Target, an EthD family reductase from Nitrososphaerota (possibly one domain of it): MIKLMYILKRREGMSREEFREYWLKNHAPIVLKMPKLRKYVVNVSSGDSEFDGVAELWFDTADDMNTALKSEEGRAVVKDAGNFVSKAYVLTVEEHSLL

Starting binder, a nanobody of 116 residues: EVKLVESGGGLVQPGGSLRLSCAASGSTHDFFLMGWYRQTPGKQRDLVADIFDKTHEDYGDSVKGRFTISRDNTKNTVYLQMNSLKPEDTAVYYCYGYDNYFDEYWGQGTQVTVSS

The two are predicted to dock like this:
Amino acid sequence: MIKLMYILKRREGMSREEFREYWLKNHAPIVLKMPKLRKYVVNVSSGDSEFDGVAELWFDTADDMNTALKSEEGRAVVKDAGNFVSKAYVLTVEEHSLL
Amino acid sequence: EVKLVESGGGLVQPGGSLRLSCAASGSTHDFFLMGWYRQTPGKQRDLVADIFDKTHEDYGDSVKGRFTISRDNTKNTVYLQMNSLKPEDTAVYYCYGYDNYFDEYWGQGTQVTVSS
Repeated sequence: MIKLMYILKRREGMSREEFREYWLKNHAPIVLKMPKLRKYVVNVSSGDSEFDGVAELWFDTADDMNTALKSEEGRAVVKDAGNFVSKAYVLTVEEHSLL
Repeated sequence: EVKLVESGGGLVQPGGSLRLSCAASGSTHDFFLMGWYRQTPGKQRDLVADIFDKTHEDYGDSVKGRFTISRDNTKNTVYLQMNSLKPEDTAVYYCYGYDNYFDEYWGQGTQVTVSS
């Protein structure tokens, strides 16, 4: 299993509330259509931070992740991100649950 | 101004090799995805290879085992090593990428011709 993390900064001129609302109500439904996506978690910053949120996406394999990203649905996710995200940092991780 | 600049195309015999390069000039942006598509006249661009998060390679079915993508992350430069070239690999090869602002970039293309 592979986990994809996006660490996000919101679009200029957008409040933190507008960022959260757009993400949960507009963007997340698009993400949920991606093929091969096993789990999706939206993390919105709870305080004043340099970063406004973290998206977490789980796939069974890196090949499944690549398939999802190149799908019509995956390309729609990237296109829609421009409506609420100004900058992102990507990390693909090996997850270790210790509790 | 961010530009993707390809190099390394040319004419080669069947069974030969070429190495393409693509560099993101004028950019301090980081790229999530860099790679290559190819196009023959009258057809849509087909994936050749790309690399996501600097490590996760993907290949088109027709090039698996013959082509290798690699990336120099310190330079935002991607390379395509093309071995065992066939006449059907003849195409214009376009570099493409997505940066960390979710902007899409395409190079102007480099011609690869595989012919006796």

The site spans a helical region of the target, including Met65, Asn66, Leu69, Lys70, Arg75 and Val78, and neighboring strands carrying Leu4, Tyr6, Ala88, Val90 and Thr92. The nanobody meets it with its three binding loops (CDR1, CDR2 and CDR3) and some framework residues. Numbering runs sequentially along each chain and follows no antibody scheme.

All structures and outcomes here are computed predictions, not experimental measurements. Mutations are always in the binder, and each variant is built on and compared with the working design, the best so far.

## Positions 53 and 98

Good or bad for binding: p.Asp53Leu with p.Tyr98Leu? Good, by prediction, and both enter the working design. In CDR2, Asp53 hydrogen-bonds to target Thr92, whereas Leu53 gives up those bonds and lies against target Val90 and Leu91. In CDR3, Leu98 keeps the tyrosine's contact with target Val78. Leucine plausibly suits these nonpolar surfaces, though neither mutation can be credited alone.

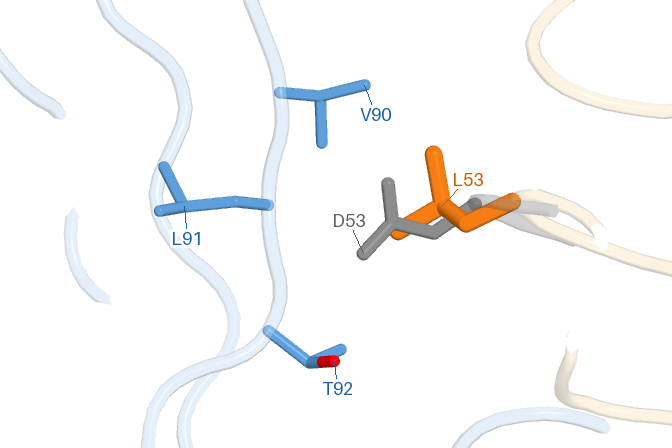
The p.Asp53Leu mutation beside target Val90, Leu91 and Thr92, with the old side chain gray, the new one orange and target residues blue. Here and below, any dashes link polar atoms that lie close in one sampled model; the discussion ignores those that don't recur across predictions.

## Position 32

Does the p.Phe32Tyr variant still hold onto the target as well as before? Yes, about as well in the model, so the working design is unchanged. This CDR1 ring keeps its contact with target Val90, loses the one with Ala88, and shows no new hydrogen bond from its added hydroxyl.

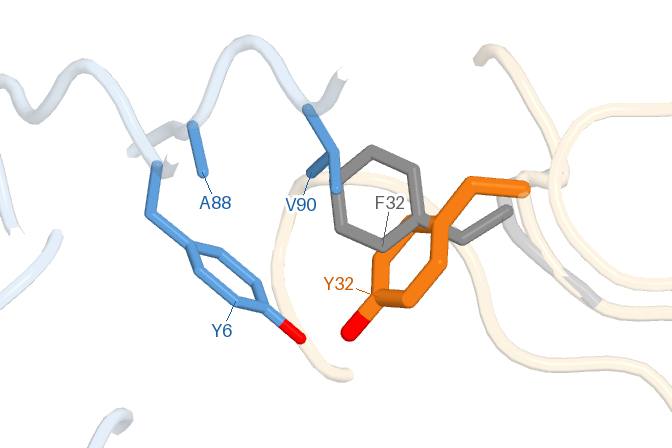
The p.Phe32Tyr mutation near target Tyr6, Ala88 and Val90.

## Positions 58 and 100

Could I trouble you to assess whether p.Asp58Gln with p.Asn100Phe makes a better or a worse binder? A far worse one, as predicted, and the pair is dropped. Asp58 in CDR2 forms a salt bridge with target Lys70, which neutral glutamine cannot do. Asn100 in CDR3 shares a backbone-to-backbone hydrogen bond with target Ala88. The variant has no reliable placement, so its contacts are unknown.

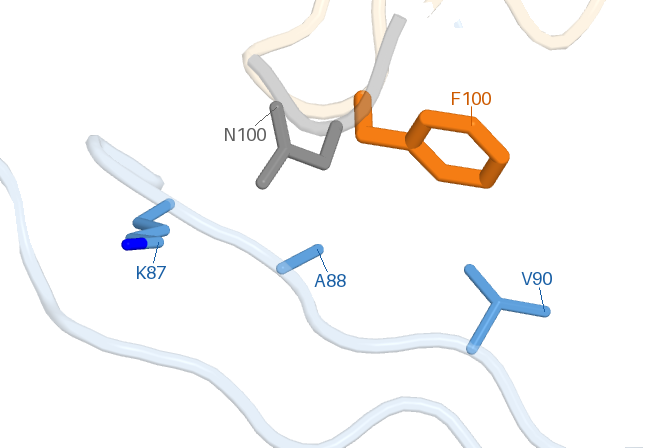
The p.Asn100Phe mutation near target Lys87, Ala88 and Val90.

## Positions 53 and 58

Is p.Leu53Asn with p.Asp58Glu good or bad for binding? Bad, the prediction says, and neither is kept. Asn53 gains a hydrogen bond to target Thr92 but loses contact with Leu91. The longer Glu58 retains the salt bridge to target Lys70 without nestling against it. Lost packing at either position may outweigh the new bond.

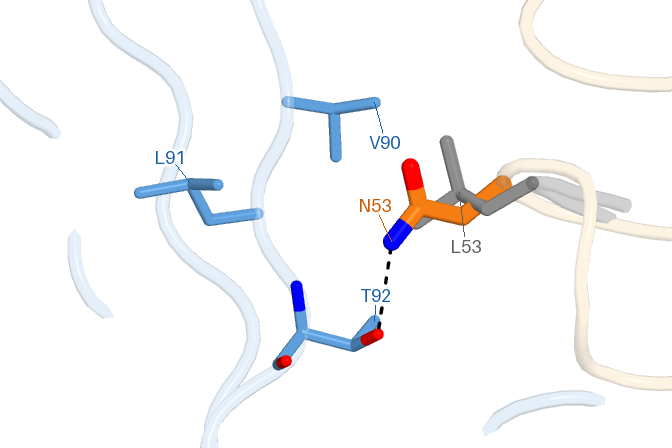
The p.Leu53Asn mutation beside target Val90, Leu91 and Thr92.

## Positions 58 and 96

With p.Asp58Gln and p.Tyr96Ser, does the binder hold on as well as before? No, it is predicted to hold far less well, and both are discarded. Gln58 loses the salt bridge and only grazes target Asn66, Thr67 and Lys70, while binder Leu47 also loses its Lys70 contact. In CDR3, Tyr96 just brushes target Arg75, and serine makes no lasting contact. The missing charge is a likely contributor.

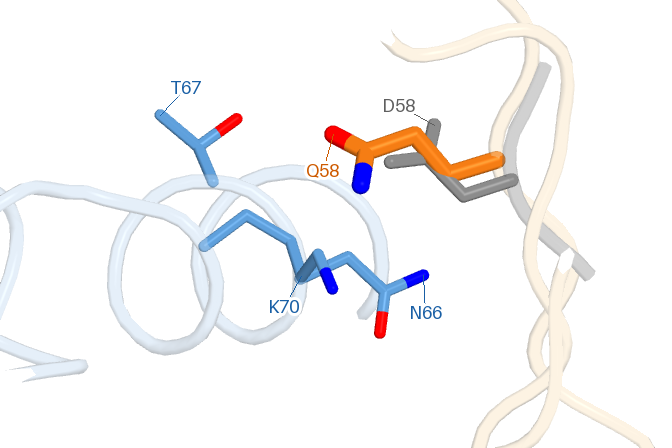
The p.Asp58Gln mutation near target Asn66, Thr67 and Lys70.

## Positions 50 and 102

Would p.Asp50Ser with p.Phe102Trp give a better or a worse binder? A much worse one in the model, so the working design stands. Asp50 in CDR2 also forms a salt bridge with target Lys70. Phe102 in CDR3 sits among target Tyr6, Val78, Ala81, Val85 and Ala88. The variant cannot be placed with confidence, and either lost charge or a crowded pocket could be responsible.

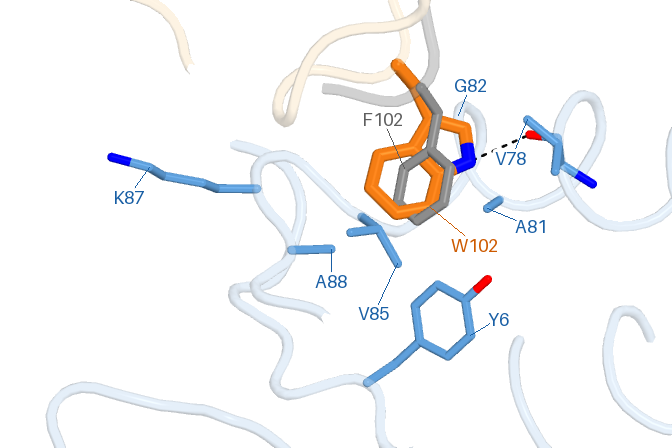
The p.Phe102Trp mutation among target Tyr6, Val78, Ala81, Val85 and Ala88.

## Position 100

Good or bad for binding: p.Asn100Tyr? Very bad, by prediction, and it is rejected. The model no longer settles on a binding arrangement. Asn100 bonds to target Ala88 through its backbone, which tyrosine could also do, so the contacts alone do not explain this. A larger, less polar side chain may disturb the loop's fit against the strand.

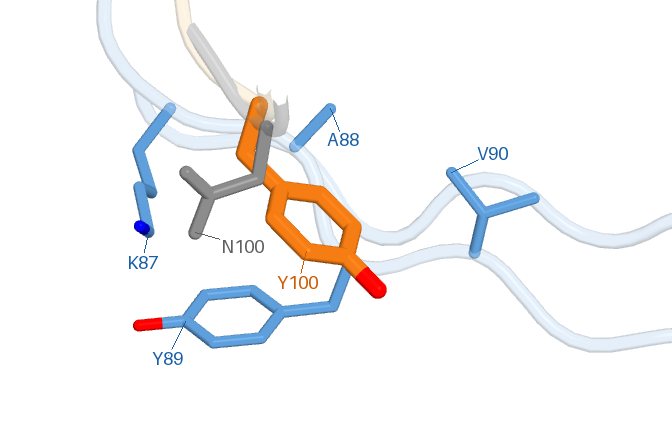
The p.Asn100Tyr mutation near target Lys87, Ala88, Tyr89 and Val90.

## Positions 52 and 53

Does the variant with p.Phe52Tyr and p.Leu53Phe keep its hold? No, its predicted hold is far weaker, and it is set aside. Phe52 in CDR2 rests against target Leu4, Met65 and Leu69, a nonpolar patch where a hydroxyl may find no partner. Phenylalanine may also be too bulky for Leu53's place on target Val90 and Leu91. With no trustworthy pose, both ideas remain guesses.

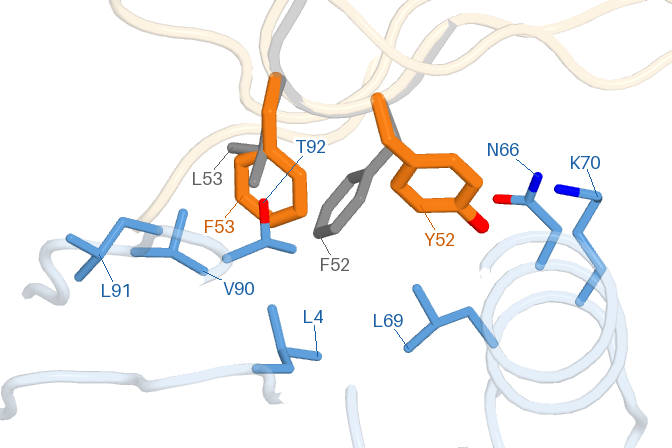
The p.Phe52Tyr and p.Leu53Phe variant laid onto the earlier design's pose, near target Leu4, Leu69, Val90 and Leu91.

## Positions 50 and 100

Could you assess whether p.Asp50Trp with p.Asn100Leu makes a better or a worse binder? Far worse, as computed, with no dependable pose, and neither is retained. Tryptophan replaces a charged partner of target Lys70 with a large neutral ring. Leucine is close to asparagine in size but puts a nonpolar group beside the backbone bond to target Ala88. Either could do the damage.

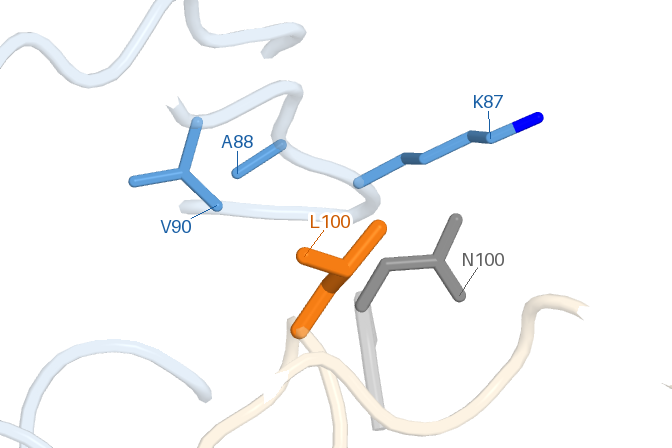
The p.Asn100Leu mutation, with the variant laid onto the earlier design's pose, near target Lys87, Ala88 and Val90.

## Positions 56 and 58

Are p.His56Asn and p.Asp58Asn together good or bad for binding? The prediction is very bad, and the working design stays. His56 in CDR2 touches target Met65 and Thr92 and hydrogen-bonds to the latter, and asparagine offers less surface. Asn58 keeps aspartate's shape but lacks its charge. The variant's position is uncertain, but the result fits a need for an acid facing target Lys70.

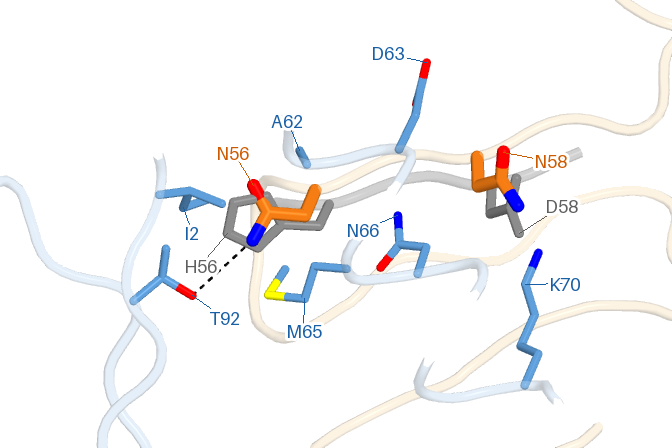
The p.His56Asn and p.Asp58Asn mutations near target Met65, Asn66, Lys70 and Thr92.

## Positions 32 and 53

Does the binder hold on as well with p.Phe32Leu and p.Leu53Tyr? No, far less well in the model, so both are left behind. Phe32 and Leu53 each lean on target Val90, and changing them together leaves no convincing pose. This is another setback involving a ring at position 53, although position 32 may share the blame.

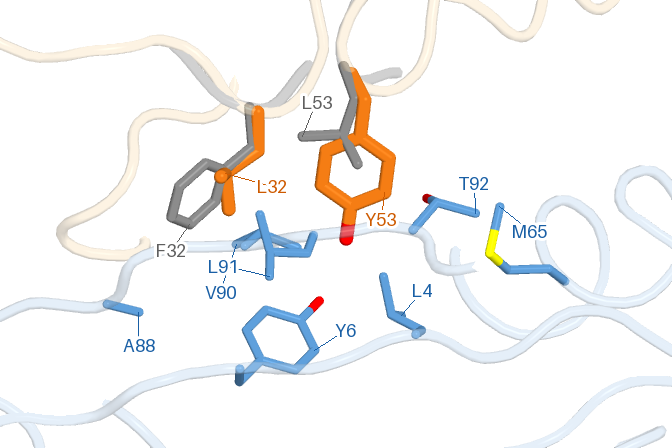
The p.Phe32Leu and p.Leu53Tyr mutations near target Ala88, Val90, Leu91 and Thr92.

## Positions 102 and 104

Is the binder better or worse with p.Phe102Leu and p.Glu104Gly? Much worse, by prediction, with no secure placement, and the pair is dropped. Leucine may underfill the hollow that Phe102 occupies beside target Tyr6 and Val78. Glu104, also in CDR3, only skims target Arg75, but glycine removes a charge and could loosen the loop.

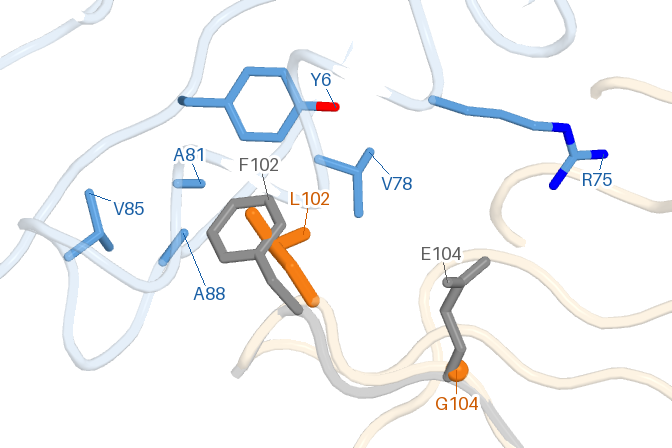
The p.Phe102Leu and p.Glu104Gly variant laid onto the earlier design's pose, near target Tyr6, Arg75, Val78 and Ala88.

## Positions 56 and 102

Good or bad for binding: p.His56Leu with p.Phe102Thr? Very bad in the model, and neither carries forward. Leucine cannot reproduce His56's side-chain hydrogen bonding at target Thr92, and small, polar threonine seems a poor match for Phe102's largely nonpolar pocket. The pose is too uncertain to show which matters more.

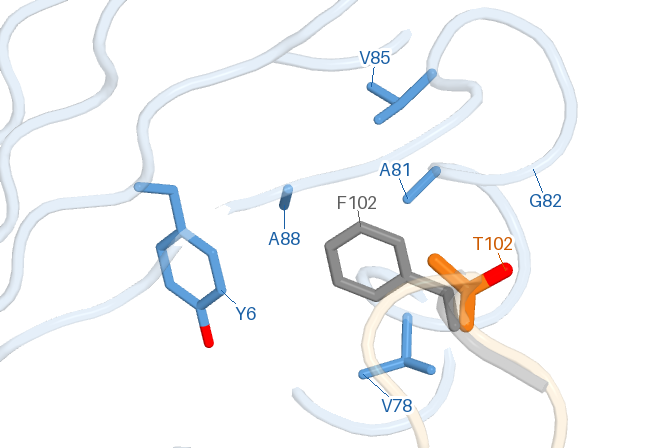
The p.Phe102Thr mutation, with the variant laid onto the earlier design's pose, among target Tyr6, Val78, Ala81 and Val85.

## Position 33

Does the p.Leu33Glu variant hold onto the target as well as before? Yes, and even better by prediction, so it becomes the working design. Leu33 in CDR1 has no consistent target contact, while Glu33 forms a salt bridge with target Arg75. Binder Tyr96 now lies against that arginine and hydrogen-bonds to it, and binder Glu104 meets target Val78. The new charge may steady Arg75 for its other partners.

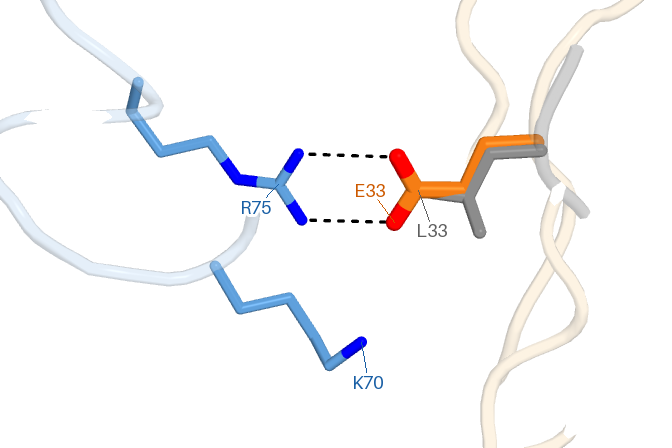
The p.Leu33Glu mutation near target Lys70 and Arg75.

## Position 96

Could I trouble you to assess whether p.Tyr96Thr gives a better or a worse binder? A worse one, as modelled, so tyrosine stays. Threonine loses both the packing and the hydrogen bond with target Arg75, probably because it is too short. Binder Tyr37 also loses its bond to Arg75, and binder Leu47 and Asp58 no longer press against target Lys70. A new salt bridge from binder Glu33 to Lys70 evidently does not compensate.

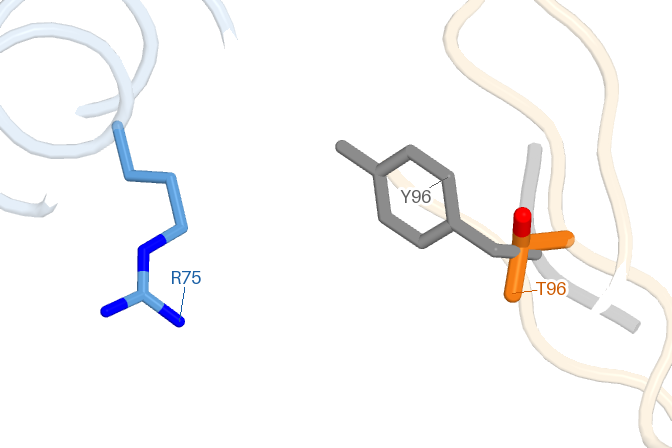
The p.Tyr96Thr mutation beside target Arg75.

## Positions 32 and 56

Is p.Phe32Ile with p.His56Tyr good or bad for binding? Good, the model predicts, and both join the working design. Ile32 keeps contact with target Val90 but gives up Ala88. Tyr56 preserves histidine's contacts with target Met65 and Thr92, hydrogen bond included, and also reaches Ala62. That wider coverage could explain the gain, but neither mutation is tested alone.

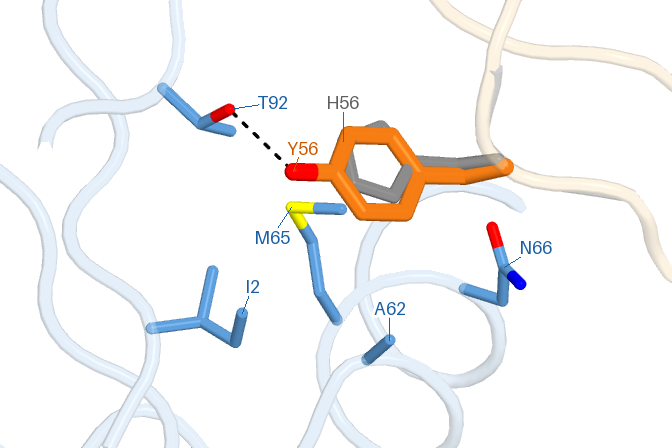
The p.His56Tyr mutation near target Ala62, Met65 and Thr92.

## Positions 56 and 57

Does the variant with p.Tyr56Phe and p.Glu57Lys hold on as well as before? Yes, about as well by prediction, and the working design remains as it is. Phe56 loses the hydrogen bond to target Thr92 but adds contact with Ile2. In CDR2, Glu57's backbone bond to target Asn66 gives way to a glancing touch from Lys57. Extra packing may offset the lost bonds.

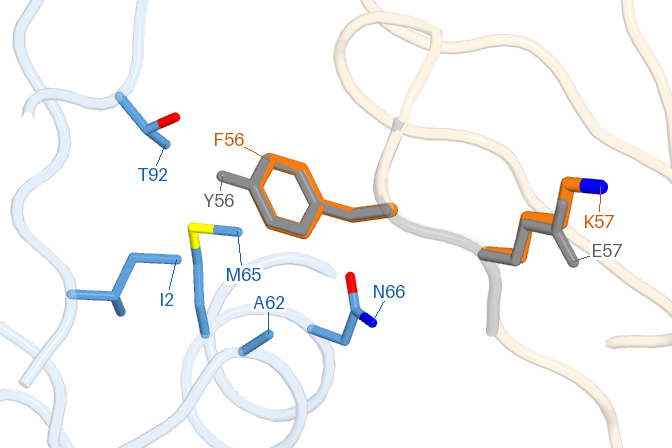
The p.Tyr56Phe and p.Glu57Lys mutations near target Ile2, Met65, Asn66 and Thr92.

## Position 102

Does p.Phe102Ala make a better or a worse binder? A far worse one, as computed, and it is rejected. Without the ring that touches target Tyr6, Val78, Ala81, Val85 and Ala88, the model finds no reliable pose. This lone mutation points to Phe102 as an anchor. Variants carrying tryptophan, leucine or threonine here also fare badly, suggesting that shape matters as well as bulk.

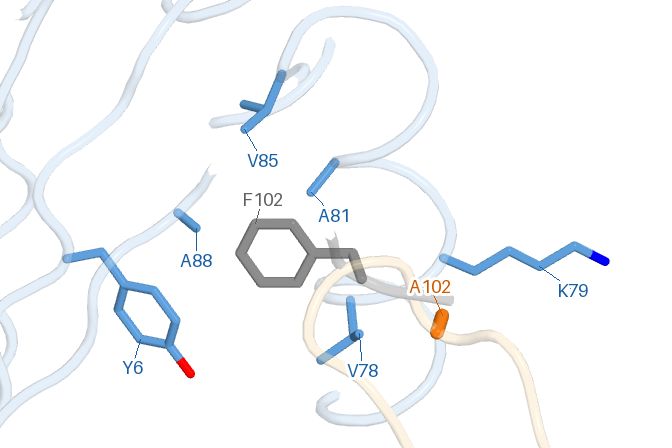
The p.Phe102Ala mutation among target Tyr6, Val78, Ala81, Val85 and Ala88.

## Positions 52 and 56

Good or bad for binding: p.Phe52Thr with p.Tyr56Trp? Bad, by prediction, and neither is adopted. Thr52 gives up phenylalanine's snug fit with target Leu4, Met65 and Leu69 for faint contact with Asn66, Leu69 and Lys70. Trp56 keeps tyrosine's contacts, including the hydrogen bond to target Thr92, and adds Ile2. The vacated nonpolar patch is therefore the likelier cause.

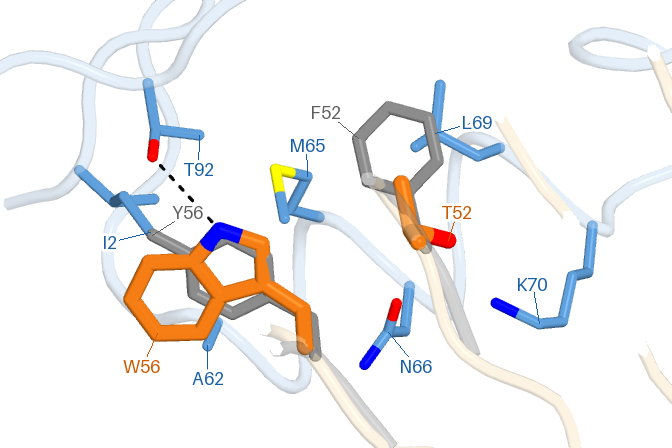
The p.Phe52Thr and p.Tyr56Trp mutations near target Ile2, Met65, Leu69 and Thr92.

## What this target wants

The best design carries p.Phe32Ile, p.Leu33Glu, p.Asp53Leu, p.His56Tyr and p.Tyr98Leu. It is predicted to bind far better than the starting nanobody, with a confidently modelled interface.

Its sequence: EVKLVESGGGLVQPGGSLRLSCAASGSTHDFIEMGWYRQTPGKQRDLVADIFLKTYEDYGDSVKGRFTISRDNTKNTVYLQMNSLKPEDTAVYYCYGLDNYFDEYWGQGTQVTVSS

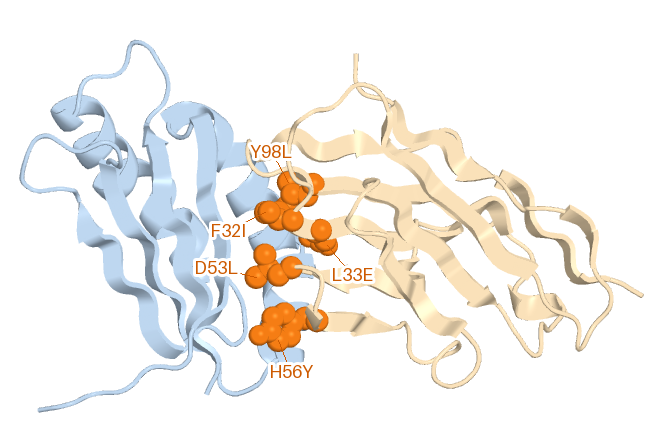
The final complex, with the target pale blue, the binder pale orange and side chains that differ from the start as orange spheres.

The predictions favor phenylalanine at binder position 102, in the pocket by target Tyr6 and Val78, and at 52, against target Leu4, Met65 and Leu69. They favor leucines at 53 and 98 and an aromatic ring at 56, while 32 appears to accept several side chains that cover target Val90.

The target's positive charges call for acids: binder Asp50 and Asp58 for Lys70, Glu33 for Arg75 with support from Tyr37 and Tyr96, and Glu104, which in the best design pairs with Lys79. Binder position 100 is best left as asparagine, its backbone bonded to target Ala88.

The predictions argue against replacing Phe102, shortening Tyr96 or putting bulky groups at 100. With less certainty, since those mutations come in pairs, they also discourage neutralizing 50 or 58, altering Phe52 and placing a ring at 53.